Substitutions in a minibinder for flagellar FliJ

The target was the flagellar FliJ protein from Comamonadaceae.

Target sequence: MTAHKSILLAIDLAAAQREQAQAQLQKARQTDAHAQGQMQQLQDYLQETEQRWMKGAQASTSPELLHHHYQFTTRLNQAMALQSGVLQGSRARVEAAQQHLLSVEIRLASFKKLLANRRATQVDIERRREQRQTDEFANLQTQRRQRIQAENGL

Starting minibinder: MDESDKIVILELEDIVENGSEIPDLEDLELAYRFFKKFYESNKKYTPEYAKKMKKLIKELKKNIDEKKKQ

The predicted pose of the binder on its target:
């Protein structure tokens, strides 16, 4: 129990770090999901805008109207390109948070394995000590019997 | 405020400020519908985002109403 105090403290610290890493991952995933949703809404907006203008172009198109459409869609595509960069960043942060959580989990598992190994070693030490005490008692009984037999003539 | 939210706000600000350069009422009504959708999807994330979006959407609606009087 108290003989393993440093390992138990390491396990407690690693477990707290694991909870912190899980919270960081959850926050990163929420941010990524938010950015993904906004990208989808921008894509839907662009698609509907383009479909409307394609129908209008079939009916009647002037160079002035085509220029305004081009300027509008160019700005919307620029917003989508910026959003794509945000998504790339948020996905990288999710991946980094996943790797950090994995590293903390490996360390926690390593400390738990070390504790289990030391407990098993302690059980073996106590078992061997008990066996020696049993053997020593048996040896004393054997020596006593041998001495008695030698004193009786033989 | 999230970088994703800033991008959406900048696009809406551009439409509100330059709305007179958009020649078609249907384009303004389309923008109004989609930016309301952006607002409803995201209003719980930050009070700053919600406040800015609500103000800009209200101004866009005002521009639409003024254009309808023509």
């Amino acid at each position: 129990m108290t003989a393993h105090k440093s390992i138990l403290l390491a396990i407690d610290l690693a477990a707290a770090q694991r909870e912190q890493a899980q919270a960081q991952l959850q926050k990163a995933r929420q941010t990524d999901a938010h950015a993904q949703g906004q990208m989808q809404q921008l894509q839907d907006y662009l698609q509907e805008t383009e479909q409307r203008w394609m129908k209008g172009a079939q009916a009647s198109t002037s160079p002035e109207l085509l220029h305004h459409h081009y300027q509008f869609t160019t700005r919307l595509n620029q917003a989508m390109a910026l959003q794509s960069g945000v998504l790339q960043g948020s996905r990288a942060r999710v991946e980094a948070a996943q790797q950090h959580l994995l590293s903390v989990e490996i360390r926690l598992a390593s400390f738990k394995k070390l504790l289990a190994n030391r407990r098993a070693t302690q059980v073996d030490i106590e078992r061997r000590r008990e066996q020696r005490q049993t053997d020593e008692f048996a040896n004393l009984q054997t020596q006593r019997r041998q001495r008695i037999q030698a004193e009786n003539g033989l | 405020m999230d970088e994703s939210d800033k991008i959406v706000i900048l696009e809406l600000e551009d439409i509100v400020e330059n709305g007179s350069e958009i020649p078609d009422l249907e384009d303004l009504e389309l923008a109004y519908r989609f930016f309301k959708k952006f607002y409803e999807s995201n209003k719980k994330y930050t009070p700053e985002y919600a406040k800015k979006m609500k103000k800009l959407i209200k101004e866009l609606k005002k521009n639409i109403d003024e254009k309808k009087k023509q």

All structures and binding outcomes described here were predicted by computation, not measured.

The first variant, N42Y, was a poorer predicted binder than the starting design. Asn42, in the binder's second helix, had hydrogen bonded to target His34 and rested against His34 and Gln38. With tyrosine there, the binder could not be placed reliably on the target. The bulky ring may have been a poor fit where a short amide sufficed. The starting sequence remained the working design.

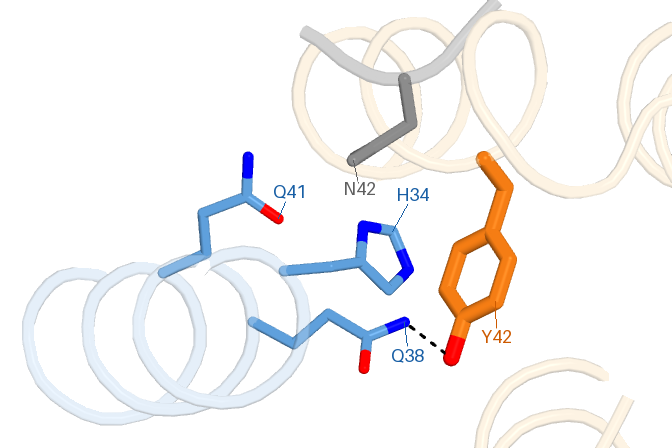
N42Y is shown with target His34, Gln38 and Gln41, with the old side chain in gray, the new one in orange and target residues in blue. The close-ups each come from a single predicted structure, whose polar contacts are dashed; the discussion ignores those that don't recur across predictions.

D14E, F35M and S41V together ranked lower and were dropped. In the binder's first helix, Asp14 had formed a salt bridge with target Arg75. In the second, Phe35 had packed against target Tyr45, and Ser41 had hydrogen bonded to target Gln41. The variant lengthened the acid and removed both the ring and the hydroxyl. Its binding mode was uncertain, and the effects could not be separated.

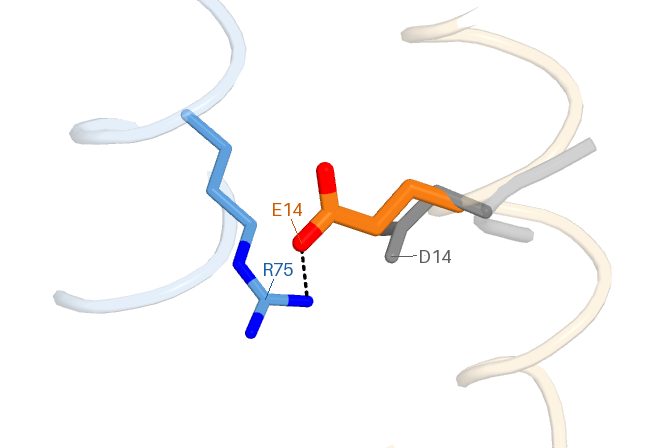
D14E is shown with target Arg75.

With A31G, the modelled interface improved, and this variant became the working design. Both alanine and glycine at this second-helix position only grazed target Tyr45. Elsewhere, binder Asp2, Ser4 and Ile7 gained contact with target Val86, Ala79 and Arg75, respectively, while binder Ile15 left target Phe72, and binder Phe38 and Ser41 left target Gln41. Removing the methyl group may have let the helices settle differently, although the local contacts did not explain the gain.

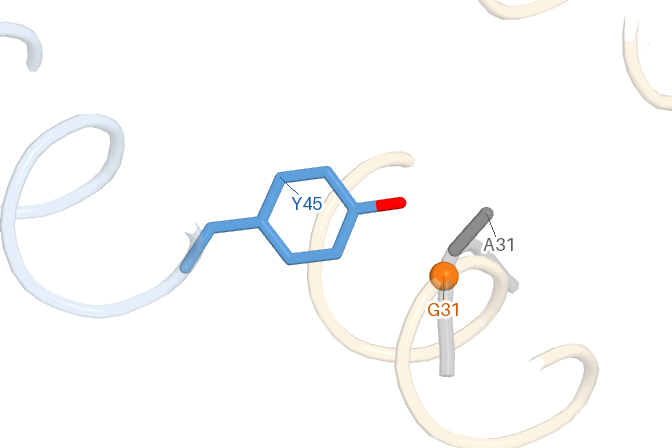
A31G is shown with target Tyr45.

D24T was strongly disfavored by the calculation and was not kept. Asp24, in the loop between the binder's first two helices, had formed a salt bridge with target Arg52. Threonine cannot supply that negative charge, and its branched side chain may also have altered the loop. No dependable model of the complex emerged to distinguish these possibilities.

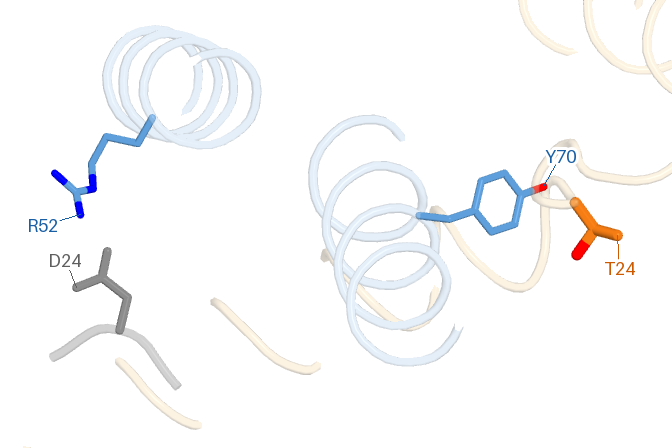
D24T is shown with target Arg52 and Tyr70, with the variant laid onto the earlier design's pose.

The combination P23Y, E26Q and F34M was a much poorer predicted binder and was discarded. The binder's loop residue Pro23 had touched target Leu65. In the second helix, Glu26 had paired with target Arg52, and Phe34 had lain against target Gln41, Leu42 and Tyr45. The variant, whose position on the target was unresolved, gave up a backbone constraint, a charge and an aromatic ring. Any of these losses could have mattered.

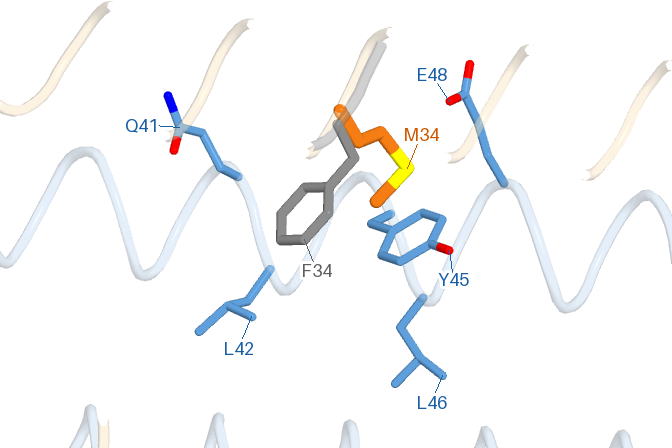
F34M is shown with target Gln41, Leu42, Tyr45, Leu46 and Glu48, with the variant superimposed on the earlier design's pose.

I22L ranked far lower, so the working design kept isoleucine. Binder Ile22, at the end of the first helix, had packed against target His68, whereas the leucine variant had no trustworthy placement. These side chains share their size and hydrophobicity and differ in where they branch. The contacts did not explain so large an effect.

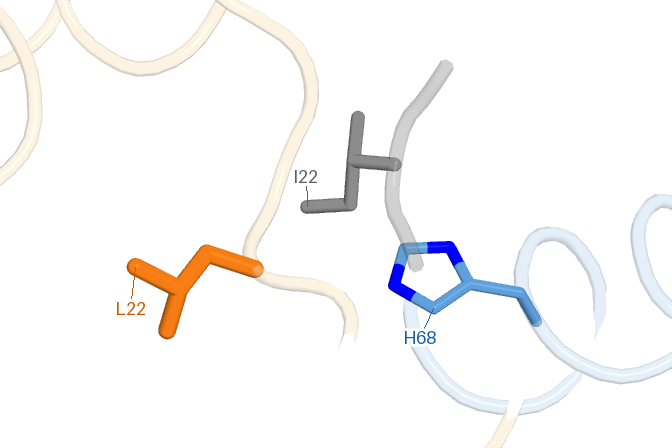
I22L is shown with target His68, with the variant laid onto the earlier design's pose.

S4M was predicted to boost binding and joined A31G in the working design. Ser4, near the start of the binder's first helix, had touched target Ala79, Leu82 and Gln83 and hydrogen bonded to Gln83. Methionine gave up Gln83 but kept Ala79 and Leu82, nonpolar neighbors that plausibly suited its long, hydrophobic side chain. Farther away, binder Asn18 and Glu21 replaced Ile22 against target His68, binder Phe35 gained contact with target Tyr45, and binder Asp2 left target Val86.

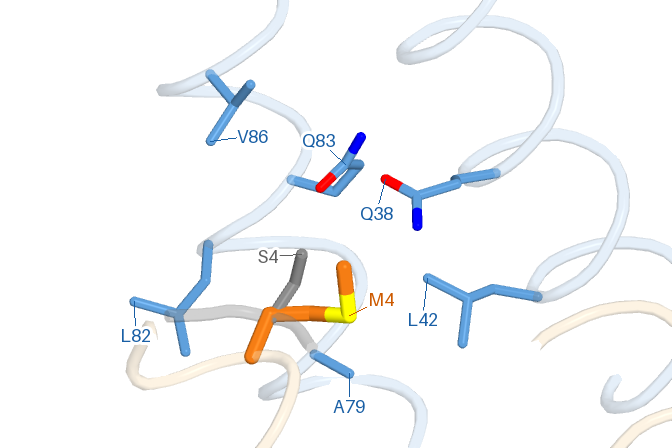
S4M is shown with target Gln38, Leu42, Ala79, Leu82, Gln83 and Val86.

The modelled interface deteriorated sharply with F34Q, which was set aside. The ring of binder Phe34 had covered target Gln41, Leu42 and Tyr45, while the glutamine variant found no well-defined position on the target. A flexible, polar side chain probably could not replace a broad nonpolar face against the leucine and tyrosine.

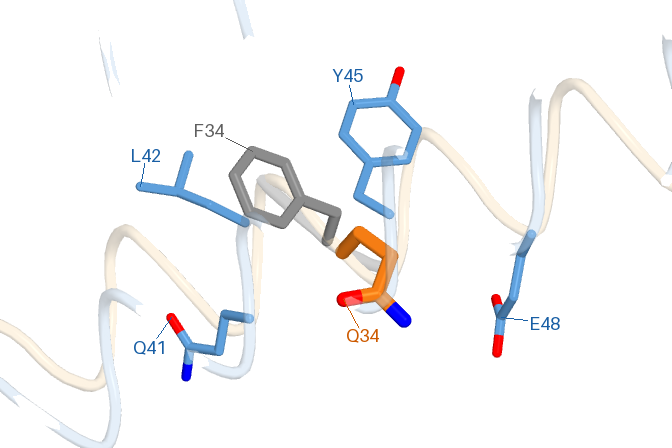
F34Q is shown with target Gln41, Leu42, Tyr45 and Glu48, with the variant overlaid on the earlier design's pose.

F35L was predicted to diminish binding greatly and was not carried forward. Binder Phe35 had packed on target Tyr45, and with leucine the arrangement of the complex became uncertain. Because leucine is also hydrophobic, the result suggested that the ring's size or flat shape mattered, either against the tyrosine or within the binder's own fold.

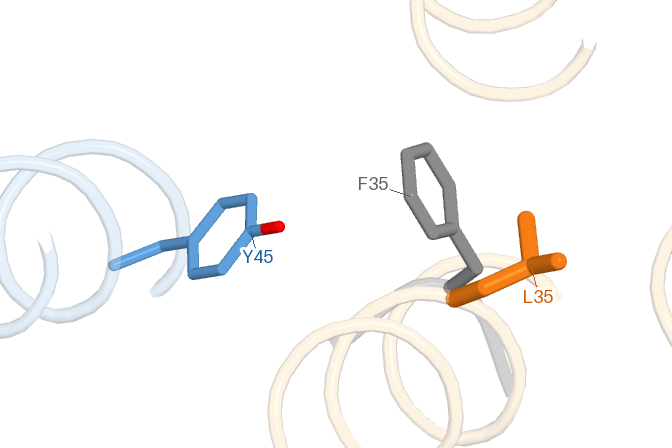
F35L is shown with target Tyr45.

I7V ranked about level with the working design, which kept Ile7. This residue in the binder's first helix had touched target Arg75, Gln78 and Ala79, and the shorter valine lost only Gln78. Binder Glu11 gained a hydrogen bond to the backbone of target Leu76, binder Ile15 returned to target Phe72, and binder Asp14 took over from Asn18 and Glu21 at target His68. A slightly smaller nonpolar side chain appeared adequate here.

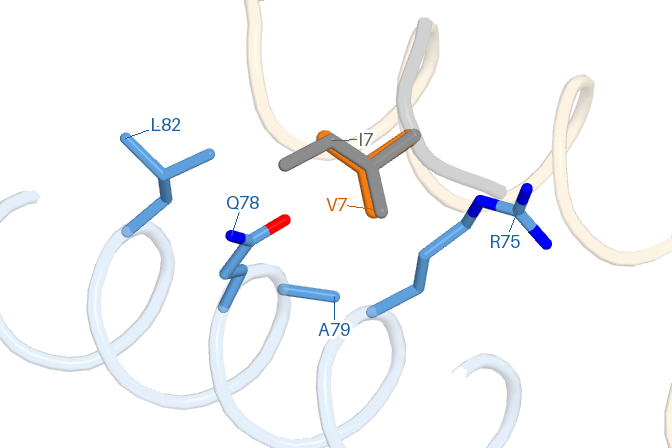
I7V is shown with target Arg75, Gln78, Ala79 and Leu82.

The calculation strongly disfavored L10W, and leucine stayed. Leu10, in the binder's first helix, had only brushed target Arg75, whereas tryptophan packed against it. The neighboring contacts shifted as they had with I7V, and binder Pro23 also left target Leu65. These changes did not clearly explain the drop, though the large indole may have been hard to accommodate. Closer contact with the arginine did not guarantee a better design.

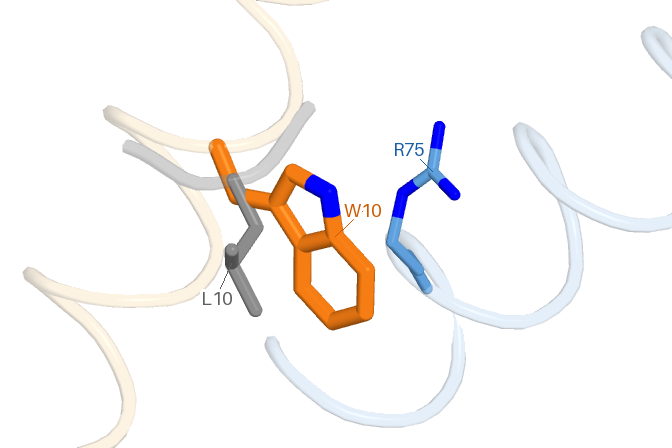
L10W is shown with target Arg75.

P23G, F34I and K37R gave a far poorer predicted binder, and none was retained. Binder Pro23 had contacted target Leu65, Phe34 had covered target Gln41, Leu42 and Tyr45, and Lys37, in the second helix, had only skimmed Gln41. The new complex could not be modelled with confidence. Losing the Phe34 ring was a plausible cause, given F34Q, but a looser loop or the arginine could also have contributed.

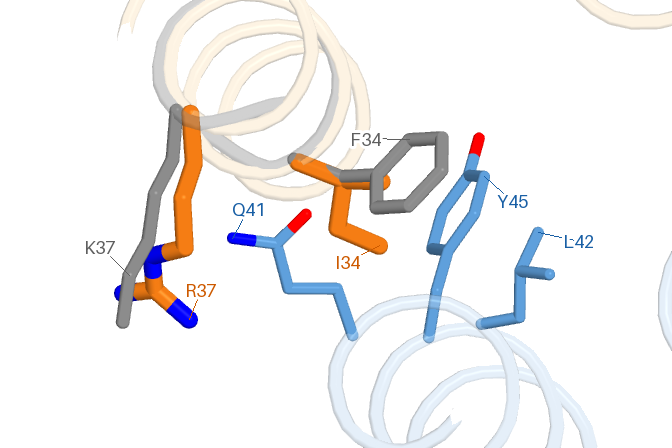
F34I and K37R are shown with target Gln41, Leu42 and Tyr45, with the variant laid onto the earlier design's pose.

F34V ranked much lower and was dropped. Binder Phe34 had spanned target Gln41, Leu42 and Tyr45, and valine left the binding mode unresolved. Valine is nonpolar but short, and less suited to a helix. Together with the glutamine, methionine and isoleucine variants, it suggested that this position depended on a large aromatic side chain, although only glutamine and valine were tested alone.

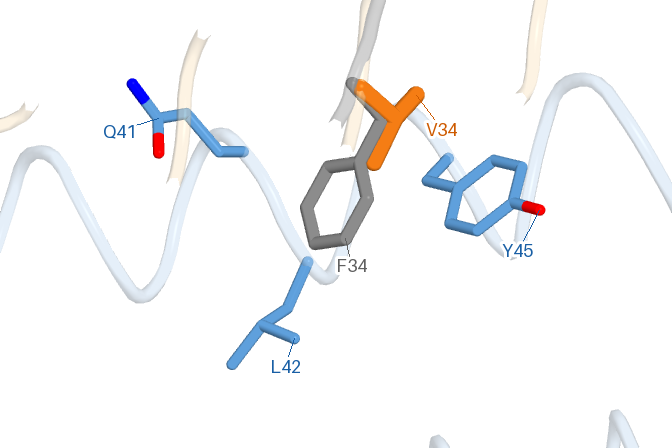
F34V is shown with target Gln41, Leu42 and Tyr45, with the variant superimposed on the earlier design's pose.

D14E on its own left predicted binding essentially unchanged, and the working design kept Asp14. The longer acid exchanged the salt bridge with target Arg75 for a hydrogen bond to target His68. Binder Leu10, Glu11 and Ile15 gained contacts with target Arg75, the Leu76 backbone and Phe72, respectively, while binder Asn18 left His68 and Pro23 left target Leu65. The gains may have offset the losses. The earlier drop with F35M and S41V therefore more likely involved those substitutions, though the background had since changed.

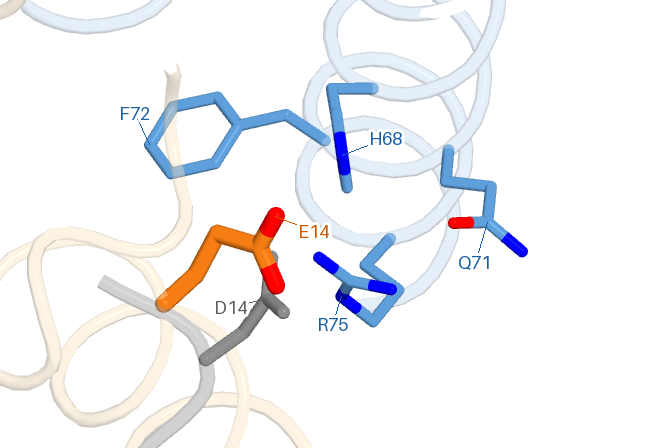
D14E is shown with target His68, Gln71, Phe72 and Arg75.

M1S, I22L and P23L together were favored by the calculation, and all entered the working design. Binder Met1 and Ile22 had lacked consistent target contacts. Ser1 now lightly touched target Gln83 and Val86, Leu22 packed against target Glu64 and His68, and Leu23 lay against His68, where proline had touched target Leu65. The Glu11, Asp14 and Ile15 contacts seen with I7V reappeared, while binder Asn18 and Glu21 left His68 and binder Phe38 left target Gln41.

Nonpolar packing around the histidine ring may have helped, but no single substitution could be credited. I22L alone had ranked far lower in an earlier background, so its effect apparently depended on the surrounding sequence.

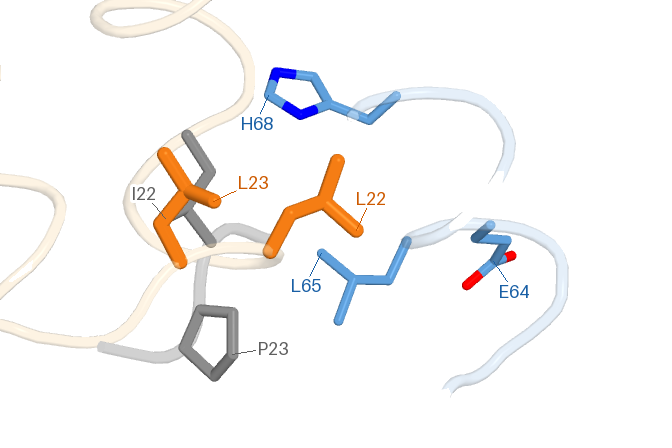
I22L and P23L are shown with target Glu64, Leu65 and His68.

E11A, N18K and L30A made little difference to the ranking and were not adopted. In the binder's first helix, Ala11 still packed on target Phe72 and Arg75 but lost glutamate's salt bridge to Arg75 and hydrogen bond to the Leu76 backbone. Lys18 just reached target His68, where asparagine had made no lasting contact. In the second helix, Leu30 had packed on target Tyr45 and Glu48, whereas alanine only grazed Tyr45 and Arg52.

Binder Asp24 and Glu26 also lost their salt bridges to Arg52, and Ile15 left Phe72. New packing of binder Leu10, Leu22 and Phe35 on target Arg75, Leu65 and Phe72, respectively, may have compensated. This tolerance suggested that the D24T result reflected more than a missing salt bridge.

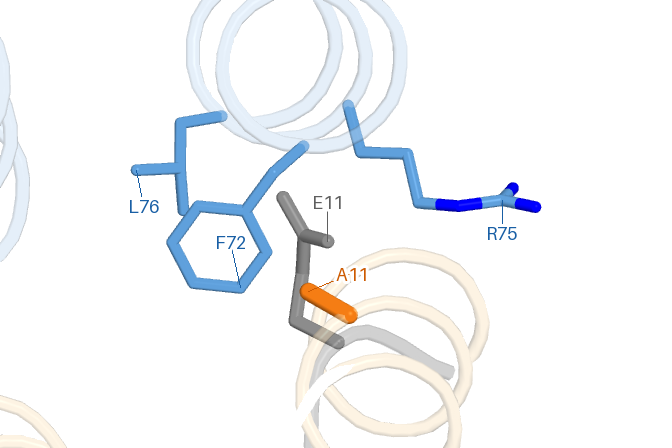
E11A is shown with target Phe72, Arg75 and Leu76.

With S41T, the modelled interface neither improved nor deteriorated appreciably, and serine stayed. Both residues hydrogen bonded from the binder's second helix to target Gln41. Threonine preserved the hydroxyl, and its added methyl group apparently contributed little.

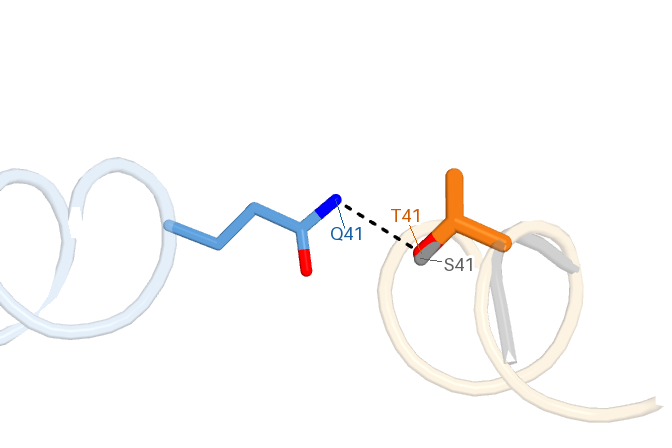
S41T is shown with target Gln41.

The best design overall carried M1S, S4M, I22L, P23L and A31G. It was a far better predicted binder than the starting design, with a confidently modelled interface.

Final sequence: SDEMDKIVILELEDIVENGSELLDLEDLELGYRFFKKFYESNKKYTPEYAKKMKKLIKELKKNIDEKKKQ

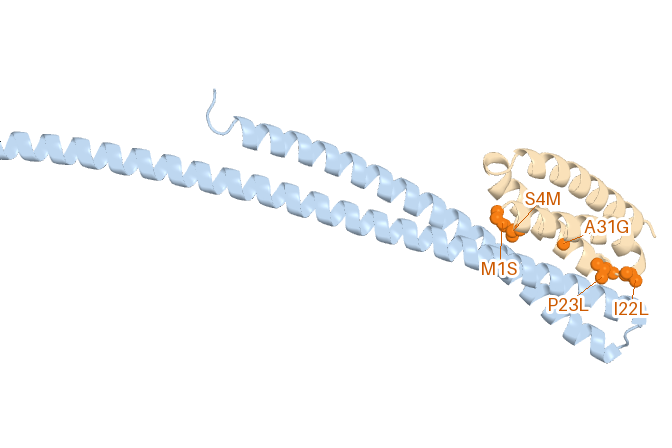
The whole final complex is shown with the target in pale blue, the binder in pale orange and the side chains that differ from the start as orange spheres.

Against this helical target, the predictions favored aromatic rings at binder positions 34 and 35, with Phe34 covering target Gln41, Leu42 and Tyr45, and Phe35 also meeting Tyr45. They favored a long nonpolar side chain at binder position 4, where methionine finally reached target Gln38, Leu42, Ala79 and Leu82, and accepted isoleucine or valine at position 7. Glycine was preferred to alanine at binder position 31, and leucines at 22 and 23, beside target His68, were favored as a pair alongside Ser1.

Around this packing, the best model placed binder Glu11 and Asp14 against target Arg75, and binder Asp24, Glu26 and Asp27 against target Arg52. Several of these salt bridges appeared dispensable, although aspartate was strongly preferred to threonine at position 24. Small polar residues suited the remaining sites: serine or threonine at binder position 41 for target Gln41, and asparagine at 42 for target His34 and Gln38. The predictions argued against removing either ring at binder position 34 or 35, placing bulky aromatics at 10 or 42, or introducing Leu22 without its accompanying substitutions.